# Designing a minibinder for a halobacterial output domain

The target is a Halobacterial output domain-containing protein from Halomicroarcula.

Target sequence: MEICMGAGTTSSRSIGPEQSVATVVALELAAVRNEDPMDIAPLSDSINTDALNAFFRGSDADFELTFTHEGHAITVSSTEVTVARE

Starting binder: PPKKIIVIPIELEKLEISEKELEEIRKKVEKIFPKLGTRIWIRPKGVNILFHLDEEGILYIYIWPRN

Predicted starting complex, target first:
């Protein structure tokens, strides 16, 4: 099945000054799925998490980056993470 | 590093990104790929860029205007 439509649910979480991007992604995805963050497939299966964190540590605030993990479109900016079902 | 890079601009005349800016973004994004077959979508400065590293190691870069 090649479905890219979301379930009509989009959820966002702000990135705190002491939080890594990868951590916030995991927290928000777990919240959207109503699961323990430890039960979510490792984010490293879909993206280099160290590189993702470094990307936004040095990037301008105007960038949005989107990738797919576990059937969700995950959008990251310097200030927030947005998760939508694909 | 990719074996080959193919840039595919859409509505080239409307793109608001320089070759230098694209190259800088590409270098950062290449570090993010965990494996072949990965797609990463980035929306900088009024453009959309889709990076697709296919199973053969060819990096396709699709660029179109952000509306």
């Amino acid at each position: 099945m090649e479905i890219c439509m979301g379930a009509g649910t989009t959820s966002s979480r702000s990135i705190g000054p002491e939080q890594s991007v990868a951590t916030v992604v995991a927290l928000e995805l777990a919240a959207v799925r109503n699961e323990d963050p430890m039960d979510i497939a490792p984010l490293s299966d879909s993206i280099n998490t160290d590189a993702l964190n470094a990307f936004f540590r040095g990037s301008d605030a105007d960038f949005e980056l989107t990738f797919t993990h576990e059937g969700h479109a995950i959008t990251v900016s310097s200030t927030e993470v947005t998760v939508a079902r694909e | 590093p990719p074996k080959k890079i193919i840039v595919i601009p859409i509505e080239l005349e409307k793109l608001e990104i320089s070759e230098k800016e694209l190259e800088e973004i590409r270098k950062k994004v290449e570090k993010i790929f965990p494996k072949l077959g990965t797609r990463i979508w980035i929306r900088p400065k009024g453009v959309n860029i889709l990076f697709h590293l296919d199973e053969e190691g060819i990096l396709y870069i699709y660029i179109w205007p952000r509306n």

Every structure and outcome here comes from computation, and none from a laboratory measurement.

Trial 1. The binder mutation p.Arg66Phe gives a design that is expected to bind about as well as the starting one. Arg66 sits in a loop and only grazes the target's Asp62, while the phenylalanine finds no lasting partner. Giving up a positive charge near an aspartate seems to cost little when the two hardly meet. The starting design remains the current lead.

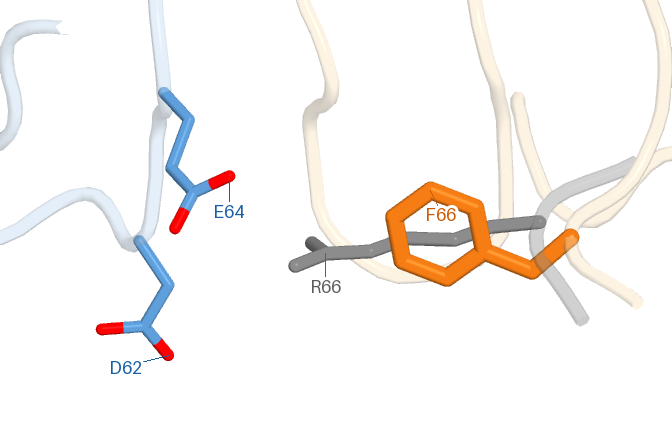
Close-up of p.Arg66Phe with target residues Asp62 and Glu64, showing the old side chain in gray, the new one in orange and the target's residues in blue. Dashes in these pictures mark polar contacts in a single prediction; the discussion ignores those that don't recur across predictions.

Trial 2. With p.Arg66Tyr at the same loop position, expected binding is again essentially unchanged. Tyrosine adds a hydroxyl to the aromatic ring, yet it too makes no consistent contact in place of the arginine's faint one. Elsewhere, binder Ile32 picks up the target's Leu52, to no evident benefit. Position 66 appears peripheral, and the mutation is not kept.

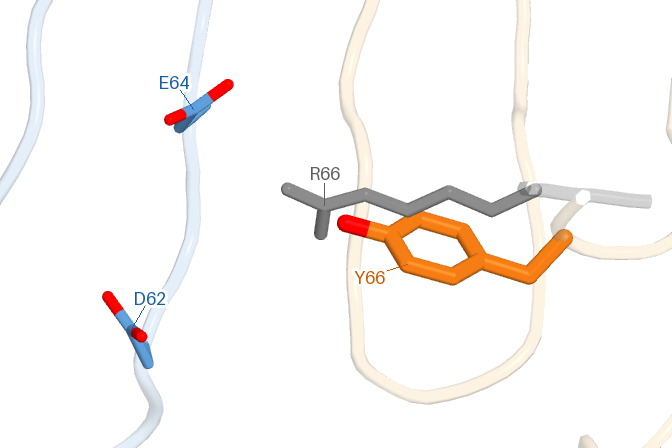
Close-up of p.Arg66Tyr with target residues Asp62 and Glu64.

Trial 3. Together, p.Ile40Leu and p.Ile42Phe yield what is expected to be a weaker binder. Both lie in the binder's second strand. In the current lead, Ile40 rests against the target's Leu65, and Ile42 against Phe55, Phe63 and Leu65. The variant cannot be placed reliably, so its contacts are unknown. Both replacements are hydrophobic, which suggests that shape matters too: isoleucine branches at its beta carbon and suits strands well. Neither mutation is retained.

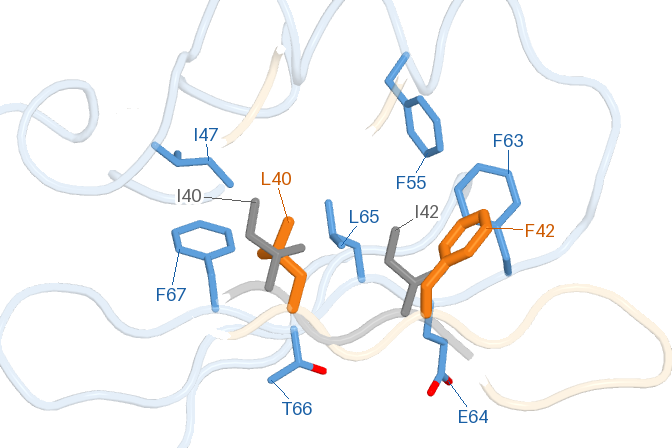
Close-up of p.Ile40Leu and p.Ile42Phe with target residues including Ile47, Phe55, Phe63 and Leu65.

Trial 4. A weaker binder is expected from p.Ile32Asp. Ile32, in the binder's first helix, nestles against the target's Ile47, Ala51 and Phe55, and its backbone forms a hydrogen bond with that of Asn48. With aspartate, the model settles on no dependable arrangement. The likely reason is that a carboxylate is costly to strip of water and finds no compensating partner among these nonpolar side chains. The current lead stands.

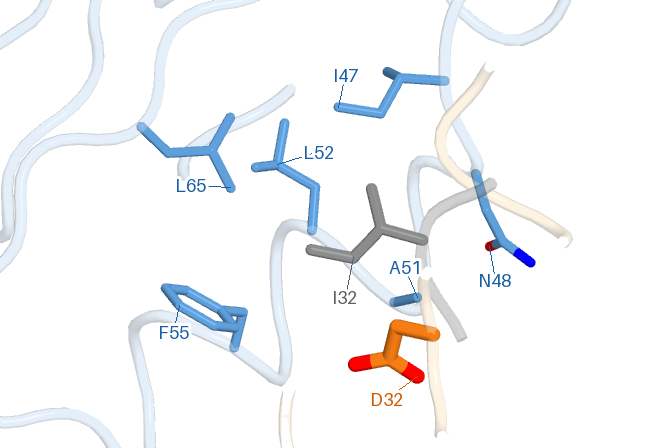
Close-up of p.Ile32Asp, laid onto the earlier design's pose, with target residues including Ile47, Asn48, Ala51 and Phe55.

Trial 5. The pair p.Lys31Arg and p.Ile42Thr is also expected to be a weaker binder. In the current lead, helix residue Lys31 uses its backbone to hydrogen bond with the target's Asn48, which arginine could in principle do too. Threonine keeps the branching of Ile42 but offers a smaller, more polar surface to the target's Phe55, Phe63 and Leu65. That makes it the likelier cause, although the mutations are not separated and the variant's placement is uncertain. Both are dropped.

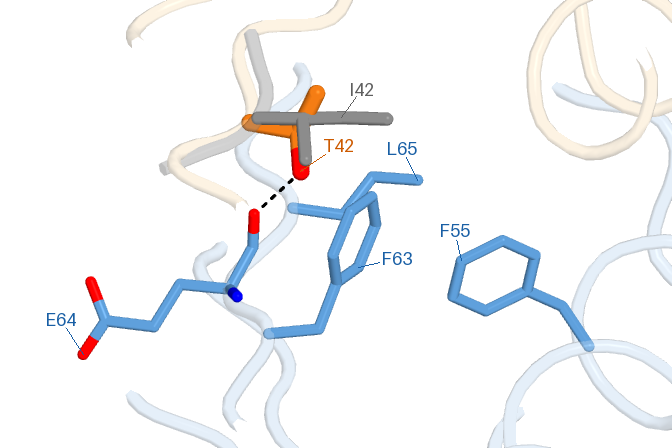
Close-up of p.Ile42Thr with target residues Phe55, Phe63, Glu64 and Leu65.

Trial 6. Combining p.Trp41Tyr with p.Arg43Asp gives a design that is expected to be a weaker binder. Binder residues Trp41 and Arg43 make backbone hydrogen bonds with the target's Thr66 and Glu64, respectively, pairing strand with strand. Arg43 also forms a salt bridge with Glu64. The variant has no trustworthy bound structure. Aspartate could repel Glu64 and is generally a poor strand former, but its effect cannot be separated from the tyrosine's here. The current lead is unchanged.

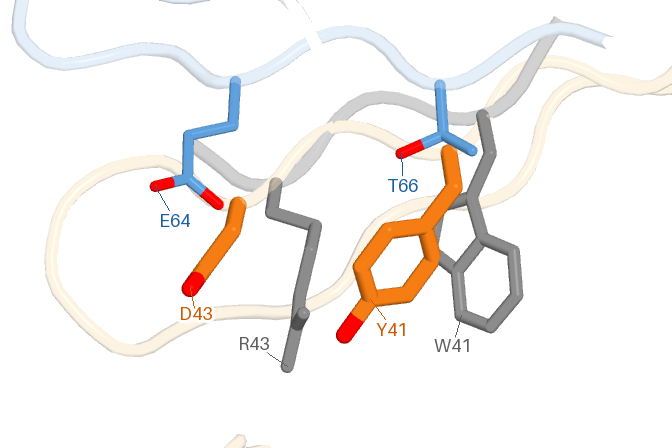
Close-up of p.Trp41Tyr and p.Arg43Asp with target residues Glu64 and Thr66.

Trial 7. With p.Ile40Arg and p.Pro44Glu, the design is expected to be a much weaker binder. In the current lead, these strand residues provide nonpolar contacts, Ile40 with the target's Leu65 and Pro44 with Phe63. The mutations put charges at both sites, and no convincing complex emerges. Burying a charge against hydrophobic surface is a plausible explanation, though the two need not contribute equally. The pair is discarded.

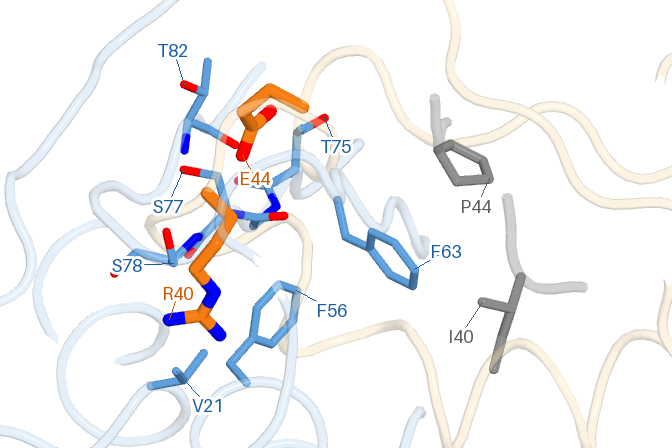
Close-up of p.Ile40Arg and p.Pro44Glu, laid onto the earlier design's pose, with target residues including Val21, Phe56 and Phe63.

Trial 8. With p.Ile32Leu and p.Trp41Phe, the design is expected to be a much stronger binder. On the helix, Leu32 keeps the isoleucine's contacts with the target's Ile47, Ala51, Phe55 and Asn48, and also reaches Leu52 and Leu65. On the strand, Phe41 preserves the backbone bond to the target's Thr66 and now lies against that residue as well. Binder Ile40 gains a contact with the target's Ile47. Leucine, which branches farther from the backbone, may fill the hydrophobic patch better, and the smaller ring may fit better beside Thr66, but the credit belongs to the pair. This design becomes the current lead.

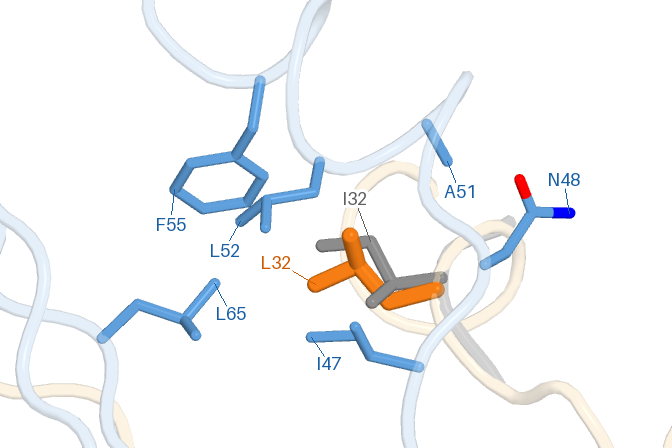
Close-up of p.Ile32Leu with target residues Ile47, Asn48, Ala51, Leu52, Phe55 and Leu65.

Trial 9. A much weaker binder is expected when p.Leu32Ile accompanies p.Ile40Tyr. The first mutation restores the helix residue that previously reached less of the target's hydrophobic patch. The second puts a large ring with a polar tip where Ile40 meets the target's Ile47 and Leu65. Poorer filling at one site and crowding at the other could both contribute, but the modelled complex is too uncertain to show either. The current lead keeps Leu32 and Ile40.

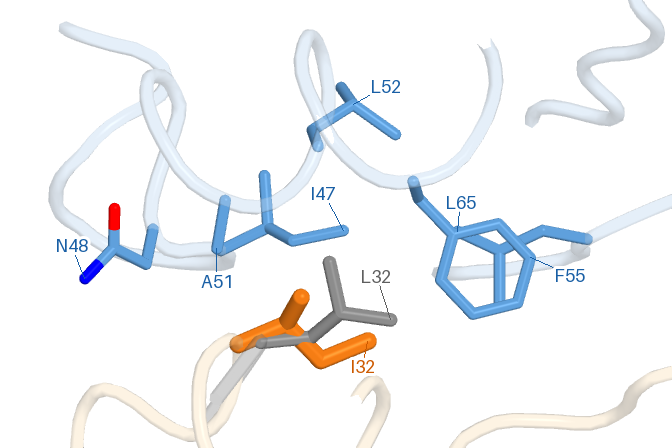
Close-up of p.Leu32Ile with target residues Ile47, Asn48, Ala51, Leu52, Phe55 and Leu65.

Trial 10. Pairing p.Leu32Ile with p.Thr38Asp is likewise expected to produce a much weaker binder. Ile32 keeps the target's Ile47, Ala51, Phe55 and Asn48 but loses Leu52 and Leu65. Binder Ile40 loses the target's Ile47, while Ile42 gains Phe55. Strand position 38 only brushes the target's Ser46, whether it holds threonine or aspartate. The contacts point toward reduced packing at position 32, although an added negative charge near an acidic target may also matter. Neither mutation goes forward.

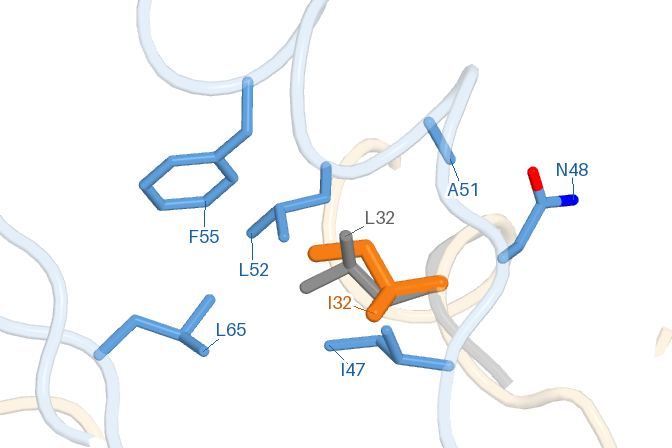
Close-up of p.Leu32Ile with target residues including Ile47, Leu52, Phe55 and Leu65.

Trial 11. The helix mutation p.Lys28Arg is expected to leave binding about where it is. Like lysine, arginine leans on the target's Phe55, and it adds a hydrogen bond to that residue's backbone and a salt bridge with Asp60. Meanwhile, binder Ile40 loses its contact with the target's Ile47. New polar bonds do not guarantee a gain, perhaps because they replace similar bonds to water. Lys28 stays in the current lead.

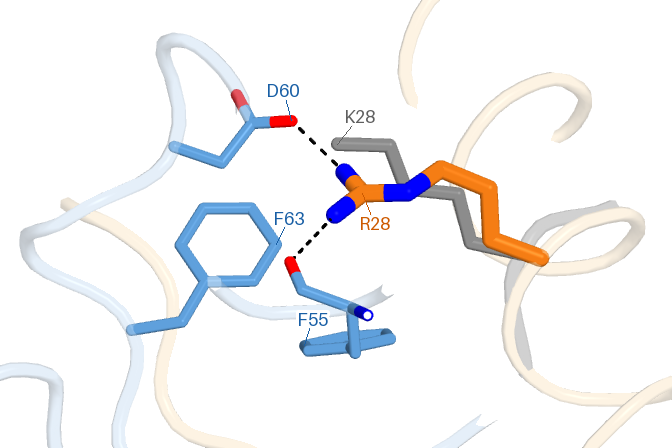
Close-up of p.Lys28Arg with target residues Phe55, Asp60 and Phe63.

Trial 12. The combination of p.Leu32Met and p.Pro34Val is expected to be a stronger binder. Met32 retains the leucine's partners on the target, including Leu65, except for Leu52. In the following loop, Val34 touches the target's Ser46, Ile47 and Asn48, whereas proline touched Asp45, Ser46 and Ile47. Binder Ile42 gains the target's Phe55 and Phe63, and Lys28 forms a salt bridge with Asp60. Binder Lys35 loses its hydrogen bond to the backbone of the target's Asp45, and Ile40 loses Ile47. A flexible methionine and a less constrained loop may let the surfaces settle together, though neither mutation is tested alone. Both enter the current lead.

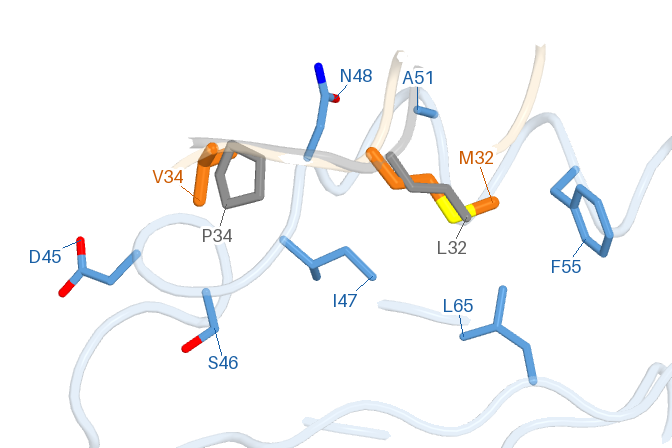
Close-up of p.Leu32Met and p.Pro34Val with target residues including Ser46, Ile47, Asn48, Phe55 and Leu65.

Trial 13. Making p.Lys31Tyr and p.Met32Ile together is expected to give a weaker binder. Tyr31 maintains the helix's backbone hydrogen bond to the target's Asn48. Ile32 gains the target's Leu52 but loses Leu65. The salt bridge between binder Lys28 and target Asp60 also disappears, as does the contact of binder Ile42 with target Phe63. Each return to isoleucine so far accompanies a predicted loss, which suggests that reaching Leu65 matters, but a second mutation is always present. The current lead holds.

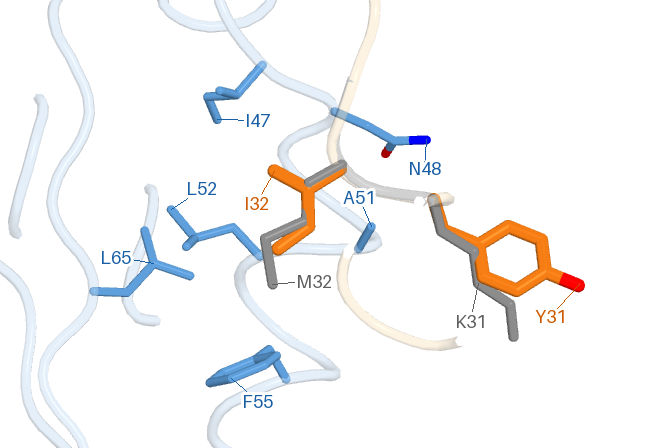
Close-up of p.Lys31Tyr and p.Met32Ile with target residues including Asn48, Leu52 and Leu65.

Trial 14. On its own, p.Pro44His is expected to make a stronger binder. At the end of the binder's second strand, histidine keeps the proline's contact with the target's Phe63 and adds a hydrogen bond to the backbone of Asp62. Neighbouring binder residue Lys45 also bonds to Asp62 through its own backbone, while Lys28 loses its salt bridge with the target's Asp60. Proline restricts the chain and cannot donate a hydrogen bond, so removing it may help this end of the strand engage. The variant is the new current lead.

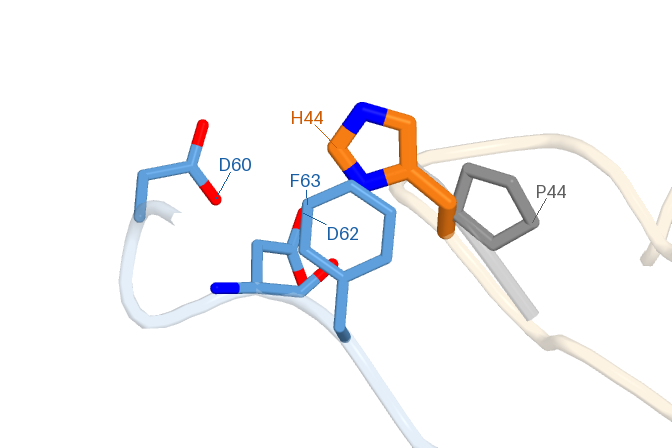
Close-up of p.Pro44His with target residues Asp60, Asp62 and Phe63.

Trial 15. After p.Lys31Ser, the design is expected to be an equally good binder. Serine makes the same backbone hydrogen bond to the target's Asn48 as lysine. Because this helix position works through its main chain, the length and charge of the side chain appear to matter little. The mutation is not adopted.

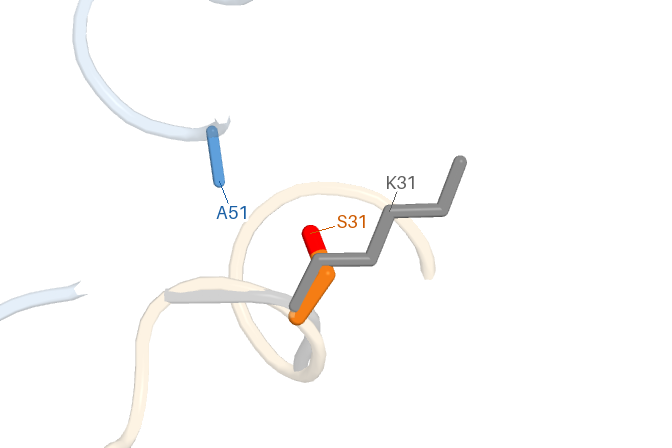
Close-up of p.Lys31Ser with target residue Ala51.

Trial 16. The strand mutations p.Arg39Asn and p.His44Glu are expected to make little difference to binding. Position 39 only skims the target's Thr66 and Phe67, before and after. Glu44 still contacts the target's Phe63, but loses the hydrogen bond to Asp62 and brings a like charge near it. The binder also shifts. Its Met32 gains the target's Phe63, and its Lys35 gains Asn48 and Phe55, while Ile25, Lys28 and Lys31 lose their respective contacts with Phe63, Phe55 and Asn48. This rearrangement may compensate, so the histidine's bond is evidently dispensable in some settings. Tolerance of Glu44 also casts more suspicion on Arg40 in trial 7. The current lead is retained.

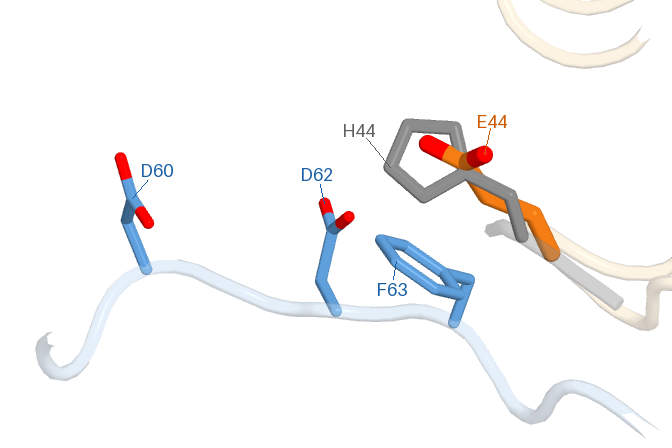
Close-up of p.His44Glu with target residues Asp60, Asp62 and Phe63.

Trial 17. A design carrying p.Met32Tyr and p.Ile42Phe is expected to be a much weaker binder. Tyr32 keeps all the methionine's partners and adds the target's Leu52. Phe42 keeps the target's Phe63 but exchanges Leu65 for Phe55. Binder Ile25 loses the target's Phe63, and Arg43 gains a salt bridge with Glu64. These contacts alone do not explain so large a decline. Two bulky rings may crowd the same patch, and Phe42 also features in the decline in trial 3. Both mutations are set aside.

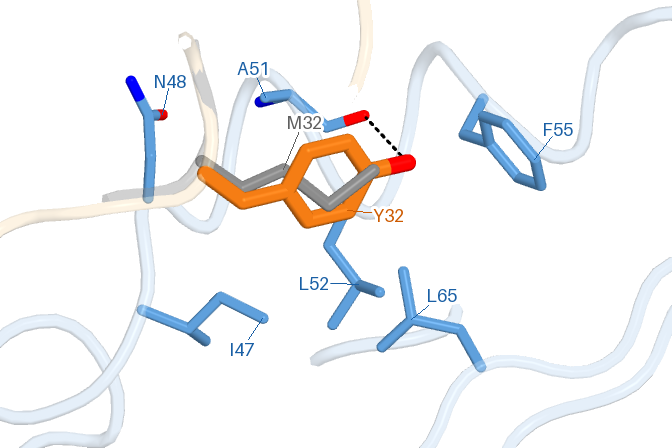
Close-up of p.Met32Tyr with target residues Ile47, Asn48, Ala51, Leu52, Phe55 and Leu65.

Trial 18. With p.Val29Leu and p.Arg43Lys, the binder is expected to be neither stronger nor weaker to any clear degree. In the helix, the longer Leu29 makes proper contact with the target's Phe55, which valine scarcely reaches, and binder Met32 gains the target's Leu52. Lys43 preserves both the positive charge and the strand's backbone bond to the target's Glu64. The extra packing brings no apparent net benefit, and the current lead continues.

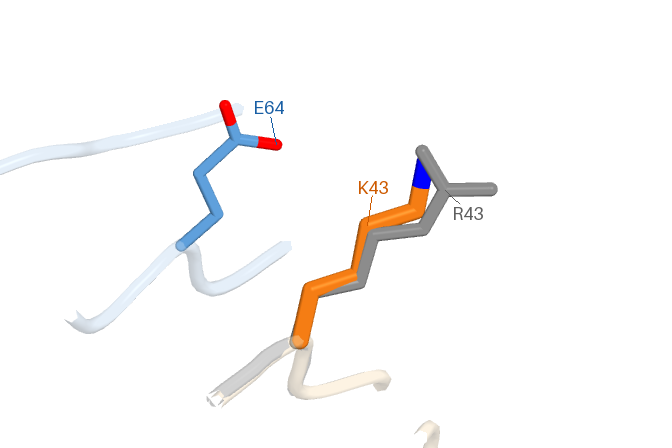
Close-up of p.Arg43Lys with target residue Glu64.

Trial 19. The mutation p.Phe41Tyr is expected to yield a comparable binder. Both rings lie against the target's Thr66, and the backbone hydrogen bond between the strands persists. The added hydroxyl seems neutral, which suggests that Asp43, more than Tyr41, accounts for trial 6, although that comparison involves an earlier design. Phe41 is kept.

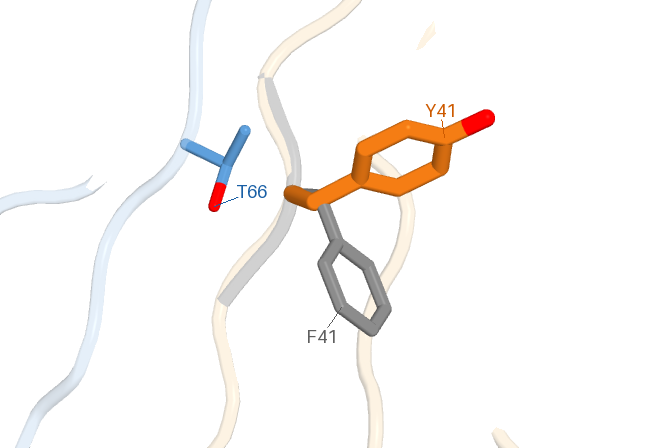
Close-up of p.Phe41Tyr with target residue Thr66.

The best design overall is the one from trial 14. Relative to the start, it carries p.Ile32Met, p.Pro34Val, p.Trp41Phe and p.Pro44His. It is expected to be a much stronger binder, and its interface is modelled with confidence.

Final binder: PPKKIIVIPIELEKLEISEKELEEIRKKVEKMFVKLGTRIFIRHKGVNILFHLDEEGILYIYIWPRN

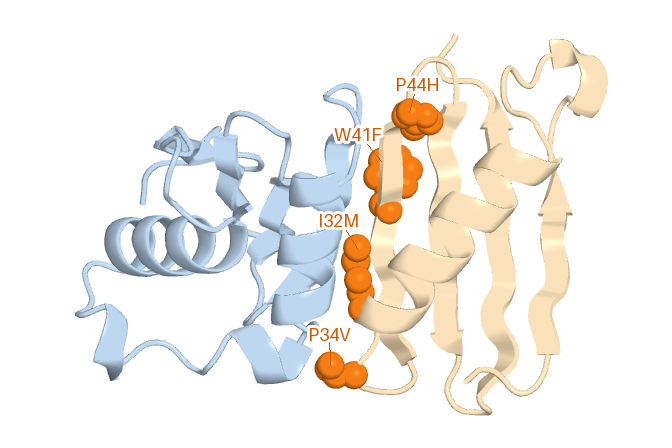
The whole final complex, with the target in pale blue, the binder in pale orange and the side chains that differ from the start as orange spheres.

For this target, the predictions favor a binder that covers the hydrophobic patch formed by Ile47, Ala51, Phe55, Phe63 and Leu65 while pairing with the adjacent strand. Binder position 32 is central, and the best designs give it methionine or leucine, nonpolar side chains that reach the target's Leu65. Isoleucine is the preferred residue among those tried at binder positions 40 and 42. Binder Ile25 and Lys28 cover the target's Phe63 and Phe55, and Val34 lies along the loop region from Ser46 to Asn48.

Backbone hydrogen bonds hold this packing in register, joining binder positions 31 and 32 to the target's Asn48, position 41 to Thr66, and position 43 to Glu64. The predictions favor phenylalanine or tyrosine at binder position 41, arginine or lysine at 43, and histidine over proline at 44, beside the target's Asp62 and Phe63. Binder positions 31 and 66 tolerate quite different side chains.

The clearest thing to avoid is aspartate at binder position 32. On the evidence of paired mutations, the predictions also disfavor isoleucine or tyrosine there, charged or aromatic residues at 40, threonine or phenylalanine at 42, and a negative charge at 43 opposite the target's Glu64.